Researcher: The target is a NUDIX domain-containing protein from Pseudomonadota, with this sequence: MKLIIELGRRIQNLGRRAVRAKTVGVRALVFDSDNRVLLVKHTYREGWHTPGGAVNNGETPIDAVRREVLEETGVTLDDNIDLFAVYLNKWRNLDDFPILYVAKNQEGDVATNDRYEIAEVGWFLLDSLPEDTTQKTRRRIEEYLGNQAVSNTW

The starting minibinder is: PTPEQLEAKLEMLQILAVLQVLVKKAAQEAMDELIKEAAQESPHLAEDKKEAQKELLEGIDEEFEIARQEVINAQ

The structures and outcomes discussed here come from a structural model, so they are plausible predictions that no measurement has confirmed.

What happens in the first trial, when the binder receives p.Val23Leu, p.Pro43Trp and p.Ile60Tyr?

Modeller: The modelled interface deteriorates, so the starting design remains the template for further mutations. In the binder's second helix, Trp43 trades proline's packing against target His42 and Arg45 for Tyr44 and Glu117, and binder Gln40 also loses Arg45. Leu23 has no stable contact, while Tyr60 adds target Leu14 to Ile11. The losses at Arg45 may matter, but no mutation is isolated.

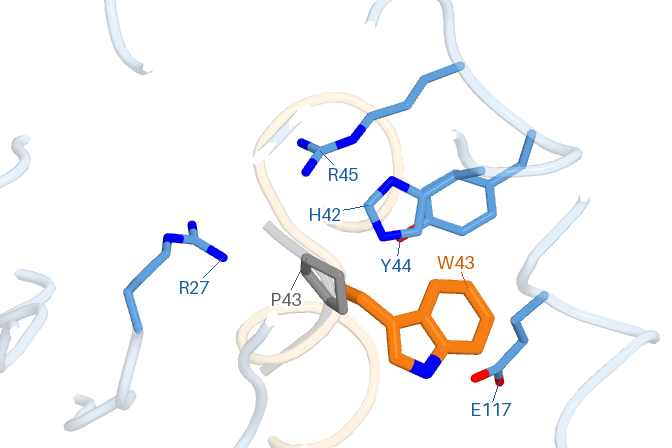
Binder p.Pro43Trp near target His42, Tyr44, Arg45 and Glu117, with the old side chain gray, the new one orange and target residues blue. These views use one predicted model apiece and draw its polar contacts as dashes; the discussion ignores those that don't recur across predictions.

Researcher: What about p.Leu45Ile, early in the second helix?

Modeller: It scores above the template and replaces it. Isoleucine gives up target Thr23 but stays against Trp91 and Asp96. Binder Glu37 now meets Trp91, and binder Ser42 and Lys49 gain hydrogen bonds to target Arg27 and the Val19 backbone, respectively. Branching closer to the backbone may seat the neighboring residues better.

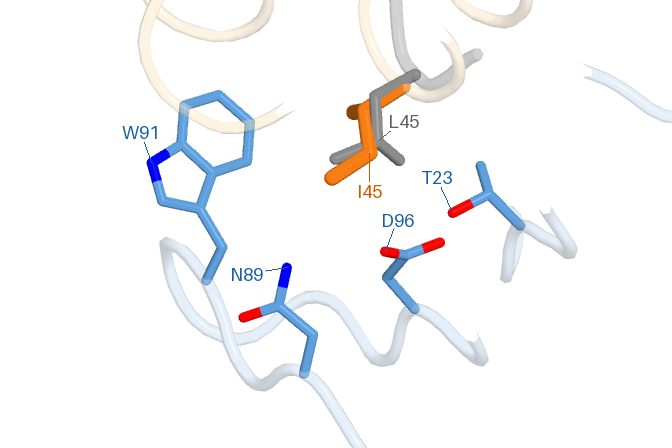
Binder p.Leu45Ile with target Thr23, Trp91 and Asp96.

Researcher: And p.Met31Leu, in the first helix?

Modeller: Computed binding is essentially unchanged, and the template stays. Methionine rests on target Ala18, whereas the shorter leucine only grazes Val19. That particular contact seems dispensable.

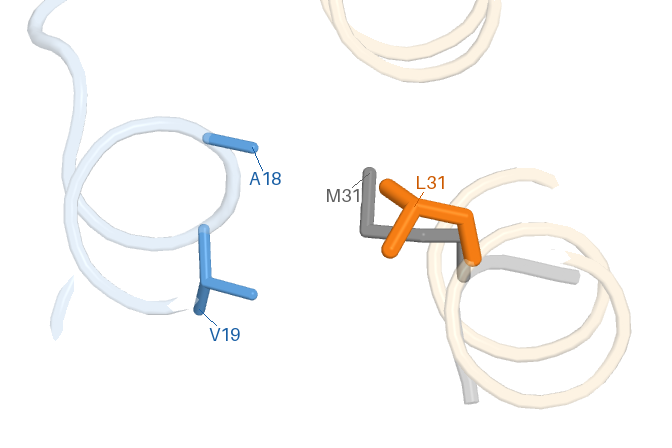
Binder p.Met31Leu with target Ala18 and Val19.

Researcher: How do p.Leu34Glu and p.Ile45Thr fare together?

Modeller: They score far below the template. Binder Leu34 lies against target Val19, Trp91 and Arg92, while glutamate merely brushes the first two. Thr45 hydrogen-bonds to target Thr23 and Asp96 but leaves Trp91. The new polar bonds probably cannot repay the lost hydrophobic packing, though either mutation could be responsible.

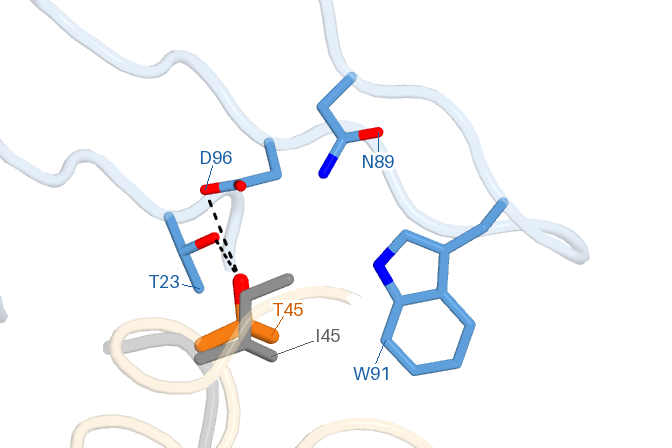
Binder p.Ile45Thr with target Thr23, Trp91 and Asp96.

Researcher: What does p.Leu56Phe do?

Modeller: It scores level with the template and is not kept. Midway along the second helix, either side chain covers target Leu14, Gly15 and Ala18. The ring fits but finds no new partner.

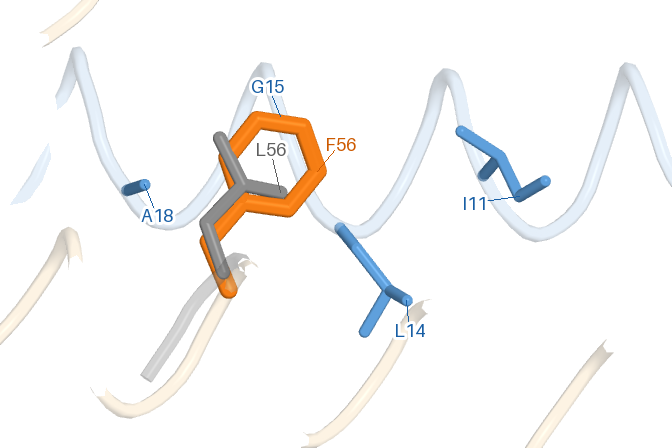
Binder p.Leu56Phe with target Leu14, Gly15 and Ala18.

Researcher: And the charge reversal p.Glu41Lys?

Modeller: Computed binding goes down sharply. At the end of the first helix, Glu41 forms a salt bridge with target Lys136 and a hydrogen bond with Asn89. Lysine retains the contacts with target Arg45 and Trp91, but loses both of those bonds and probably repels Lys136.

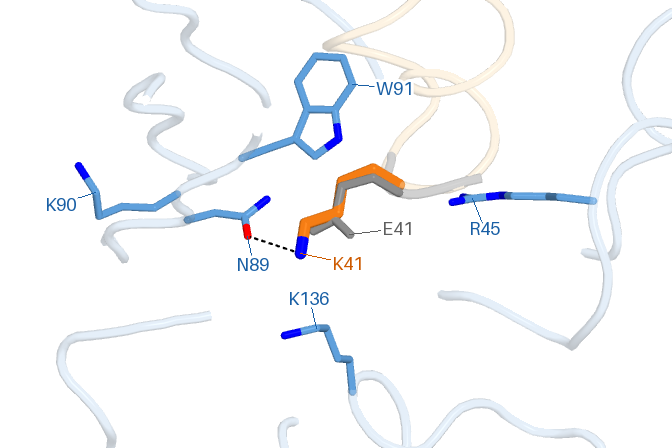
Binder p.Glu41Lys with target Asn89, Trp91 and Lys136.

Researcher: What comes of p.Ala38Lys, p.His44Gln and p.Phe64Ile?

Modeller: The combination is computed to be very unfavorable. In the template, Ala38 touches target Trp91, His44 hydrogen-bonds to target Asp96, and Phe64 covers target Leu7 and Ile11. The mutant cannot be placed reliably on the target, so there are no new contacts to explain the result.

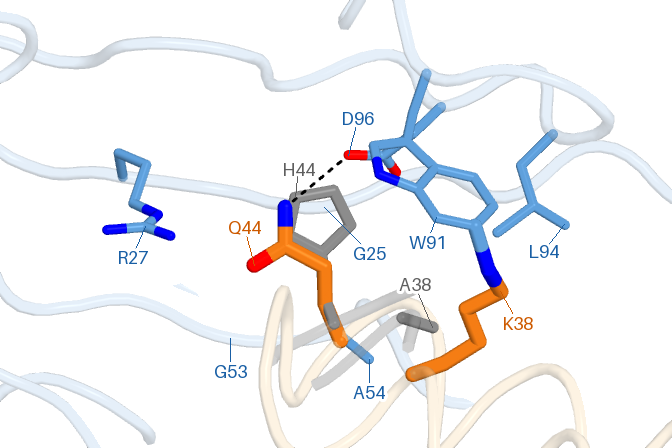
Binder p.His44Gln and p.Ala38Lys with target Gly25, Trp91 and Asp96.

Researcher: How about p.Glu41Pro?

Modeller: The modelled interface deteriorates greatly. Like lysine, proline keeps target Arg45 and Trp91 but loses Asn89 and Lys136. Since it brings no positive charge, losing the carboxylate's bonds may be costly enough, although proline could also strain the backbone.

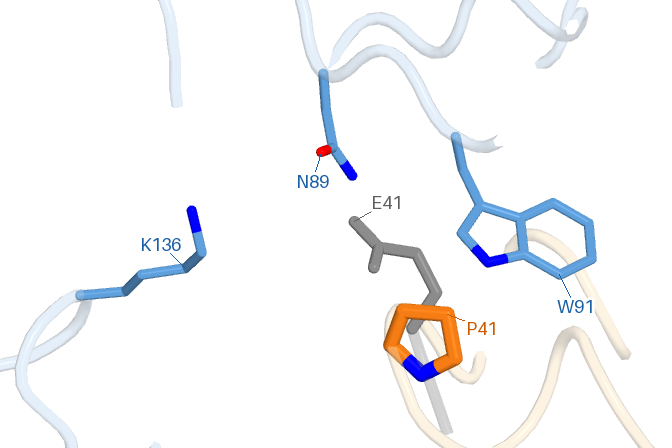
Binder p.Glu41Pro with target Asn89, Trp91 and Lys136.

Researcher: What if p.Leu56Phe is paired with p.Glu70Gly?

Modeller: Computed binding goes up, and both enter the template. Phe56 has the same partners as leucine. Near the binder's C-terminus, Gly70 gives up target Leu3, while binder Leu19 gains target Ile4. Because p.Leu56Phe alone is neutral, glycine appears to contribute, alone or with the ring, perhaps by letting the helices settle differently.

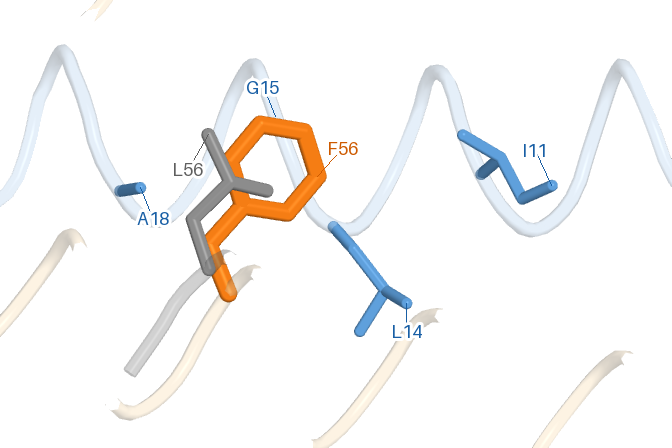
Binder p.Leu56Phe with target Ile11, Leu14, Gly15 and Ala18.

Researcher: What follows from p.Glu47Lys with p.Lys49Met?

Modeller: This trial scores far below the template. Lys47 escapes glutamate's proximity to the acidic target Glu68 and reaches Ala54 and Asn56, but approaches the positive Arg67. Binder Lys49 donates hydrogen bonds to the backbone of target Ala18, Val19 and Ala21, which methionine exchanges for packing against Trp91. This trial cannot separate the two effects.

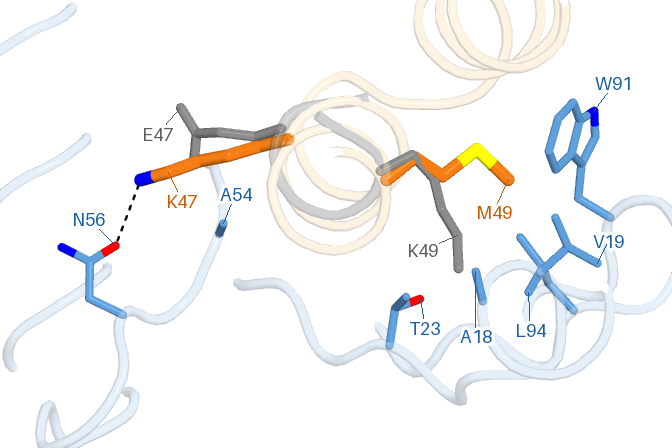
Binder p.Lys49Met and p.Glu47Lys with target Ala18, Val19, Asn56 and Trp91.

Researcher: And p.Lys49Glu alone?

Modeller: Computed binding drops steeply. Lysine appears to cap the end of a target helix, where exposed carbonyl oxygens favor a positive donor. Glutamate cannot make those bonds and only skims target Arg20. Binder Met31 and Leu34 lose target Ala18 and Val19, and a new salt bridge from binder Glu55 to Arg20 does not compensate.

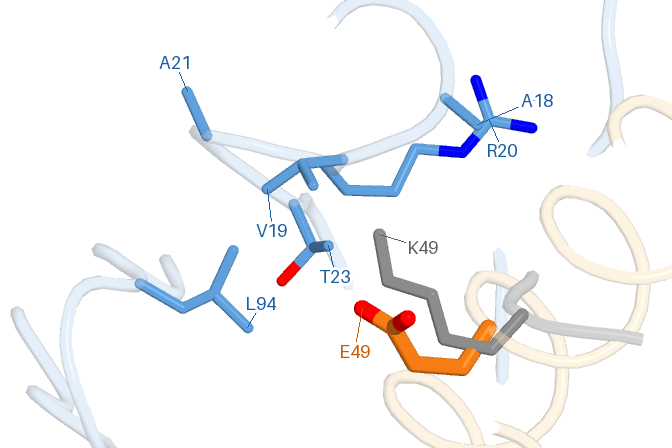
Binder p.Lys49Glu with target Ala18, Val19, Arg20 and Ala21.

Researcher: What does p.Lys49Met do by itself?

Modeller: It scores below the template. The backbone bonds disappear again, but packing against target Trp91 may soften the loss. The larger drop with p.Glu47Lys suggests that Lys47 is a liability alongside Met49.

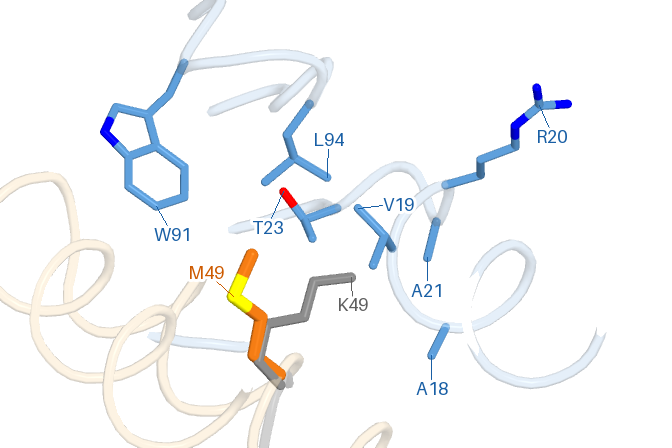
Binder p.Lys49Met with target Ala18, Val19, Ala21 and Trp91.

Researcher: How do p.Glu37Asp, p.Ala38Leu and p.Glu47Arg fare?

Modeller: The modelled interface deteriorates severely. Asp37 preserves the salt bridge to target Arg92, Leu38 adds target Leu94 to Trp91, and Arg47 bonds to target Asn56 while nearing Arg67. Meanwhile, binder Glu41 loses target Asn89 and binder Pro43 loses target His42. Extra bulk at position 38 may displace these neighbors, but its role is not isolated.

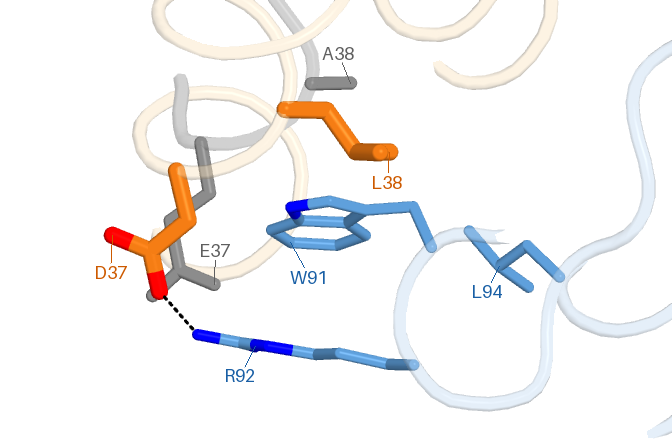
Binder p.Glu37Asp and p.Ala38Leu with target Trp91, Arg92 and Leu94.

Researcher: What about p.His44Phe, p.Asp48Glu and p.Lys49Arg?

Modeller: Together they are computed to be strongly unfavorable. Phe44 still lies against target Gly25, Gly53 and Ala54, but cannot hydrogen-bond to Asp96. Glu48 stays on target Thr23. Arg49 reaches target Leu94 but retains only the Ala18 backbone bond. Either loss of polar contacts could contribute.

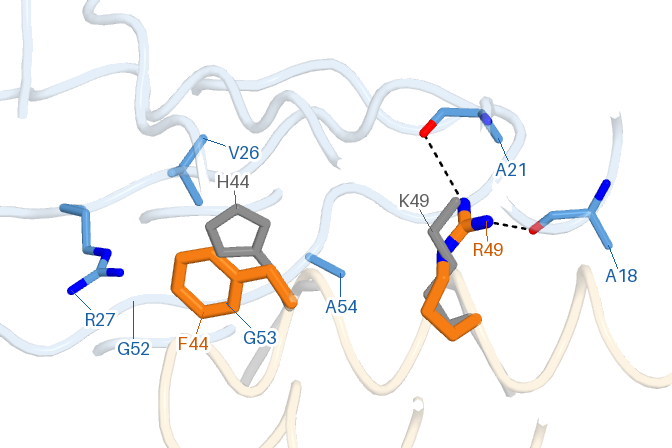
Binder p.His44Phe and p.Lys49Arg with target Ala18, Arg27, Gly53 and Ala54.

Researcher: And p.Lys49Glu with the reversion p.Phe56Leu?

Modeller: Computed binding goes far down. Glu49 rests against target Arg20 without lysine's backbone bonds, while Leu56 keeps target Leu14 and Ala18 but loses Gly15. Since p.Lys49Glu alone causes a large drop, it probably suffices here.

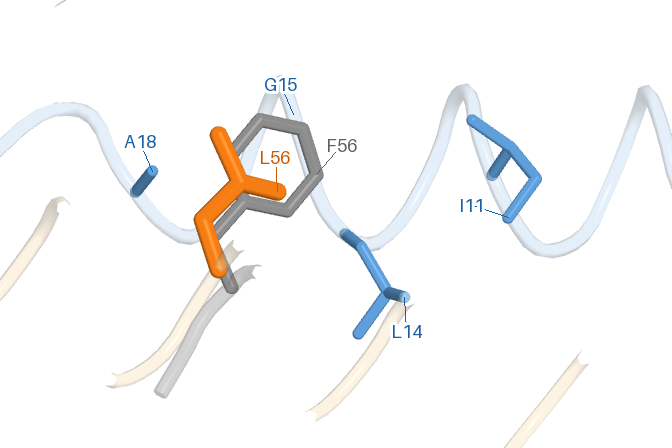
Binder p.Phe56Leu with target Leu14, Gly15 and Ala18.

Researcher: What happens with p.His44Tyr and p.Ala52Phe?

Modeller: The pair scores far below the template. Tyr44 keeps histidine's partners, including the bond to target Asp96, and adds Val24. Phe52 extends from target Ala18 to Gly15 and Arg17. However, binder Leu34 and Ile45 lose target Val19 and Leu94, respectively, so one or both larger rings may prop the interface open.

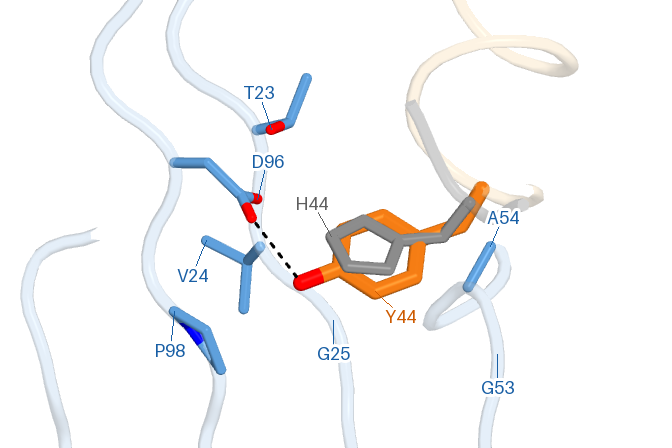
Binder p.His44Tyr with target Val24, Gly25, Gly53 and Asp96.

Researcher: How about p.Val21Pro, p.Glu47Lys and p.Gln53Arg?

Modeller: The modelled interface improves, and all three join the template. Lys47 removes a negative charge near target Glu68, touches Ala54 and hydrogen-bonds to Asn56, this time without crowding Arg67. Binder positions 21 and 53 make no lasting contact before or after, though binder Met12 replaces Leu19 against target Ile4. Lys47 is a plausible contributor, but its showing alongside Met49 suggests that context matters, and the other mutations may act indirectly.

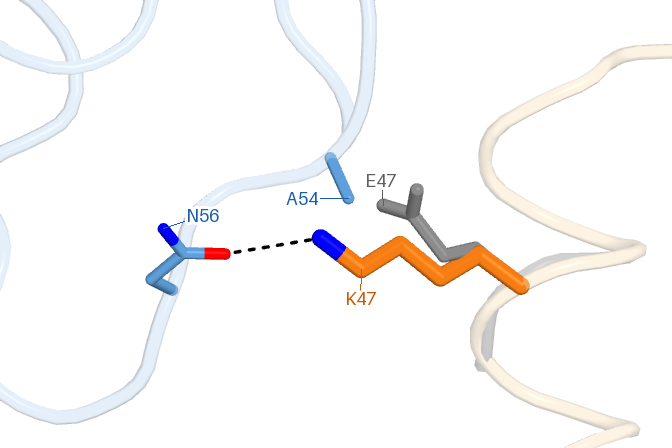
Binder p.Glu47Lys with target Ala54 and Asn56.

Researcher: What does p.Ala38Phe do?

Modeller: It is computed to be highly unfavorable. Phenylalanine touches target Trp91 as alanine does, but binder Leu34 loses Trp91 and Arg92, and binder Met31 loses target Ala18. A small side chain probably lets the first helix lie close, which also fits the trial containing Leu38.

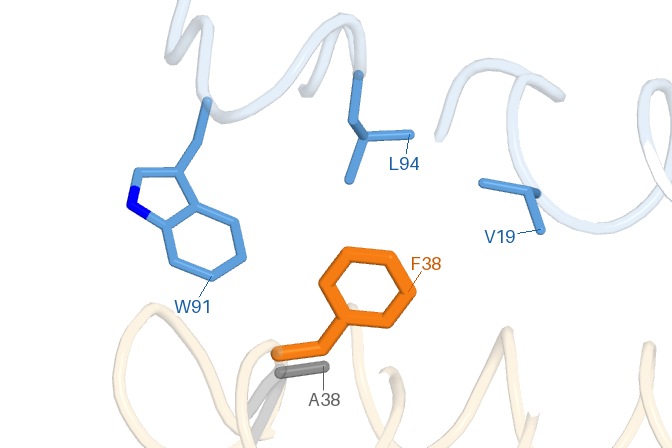
Binder p.Ala38Phe with target Val19, Trp91 and Leu94.

Researcher: And p.Lys49Gly?

Modeller: Computed binding falls sharply. Glycine loses the backbone bonds to target Ala18, Val19 and Ala21 and offers no packing in return. Binder Glu63 gains a salt bridge with target Arg10, but that is apparently a poor substitute.

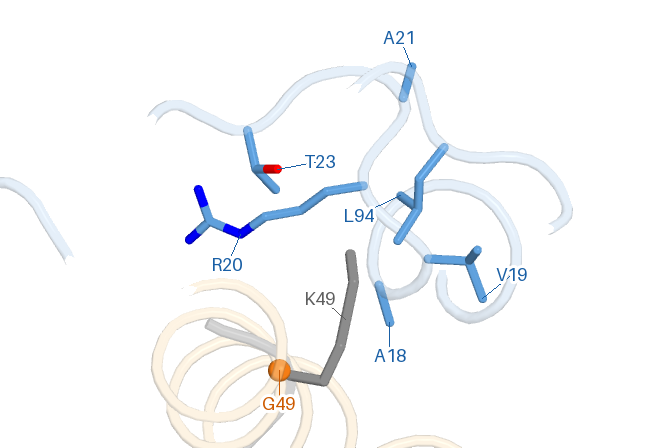
Binder p.Lys49Gly with target Ala18, Val19 and Ala21.

Researcher: Which design is best overall?

Modeller: The template carrying p.Val21Pro, p.Leu45Ile, p.Glu47Lys, p.Gln53Arg, p.Leu56Phe and p.Glu70Gly scores far above the start, with a confidently predicted interface. Its sequence is: PTPEQLEAKLEMLQILAVLQPLVKKAAQEAMDELIKEAAQESPHIAKDKKEARKEFLEGIDEEFEIARQGVINAQ

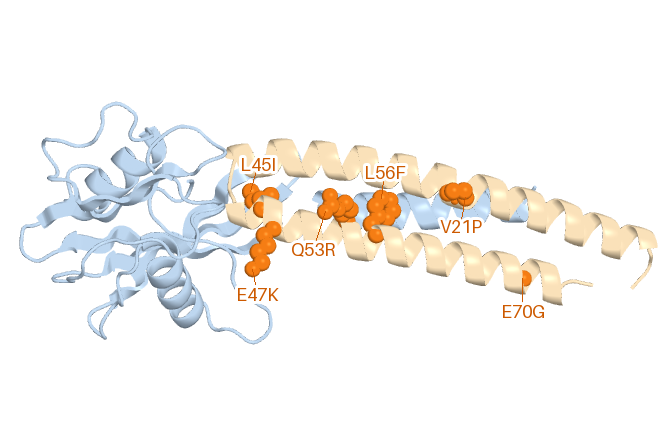
The whole final complex, with the target pale blue, the binder pale orange and side chains that differ from the start as orange spheres.

Researcher: What does this target want from a binder?

Modeller: The predictions most clearly favor two polar anchors: glutamate at binder position 41, facing target Asn89 and Lys136, and lysine at 49, donating to the target backbone at Ala18, Val19 and Ala21. Around target Trp91, they favor close hydrophobic packing from binder Ile45, a small Ala38 and probably Leu34.

Combined mutations give weaker support for binder Pro43 against target Arg45, binder His44 bonded to target Asp96, and binder Lys47 reaching target Asn56 while avoiding Arg67. Binder Phe56, Ile60 and Phe64 cover the nonpolar face of the target's N-terminal helix.

The predictions disfavor removing or reversing either anchor's charge, adding bulk at position 38, and making positions 34 and 45 polar together. A larger side chain that finds new partners tends to score lower when its neighbors lose theirs.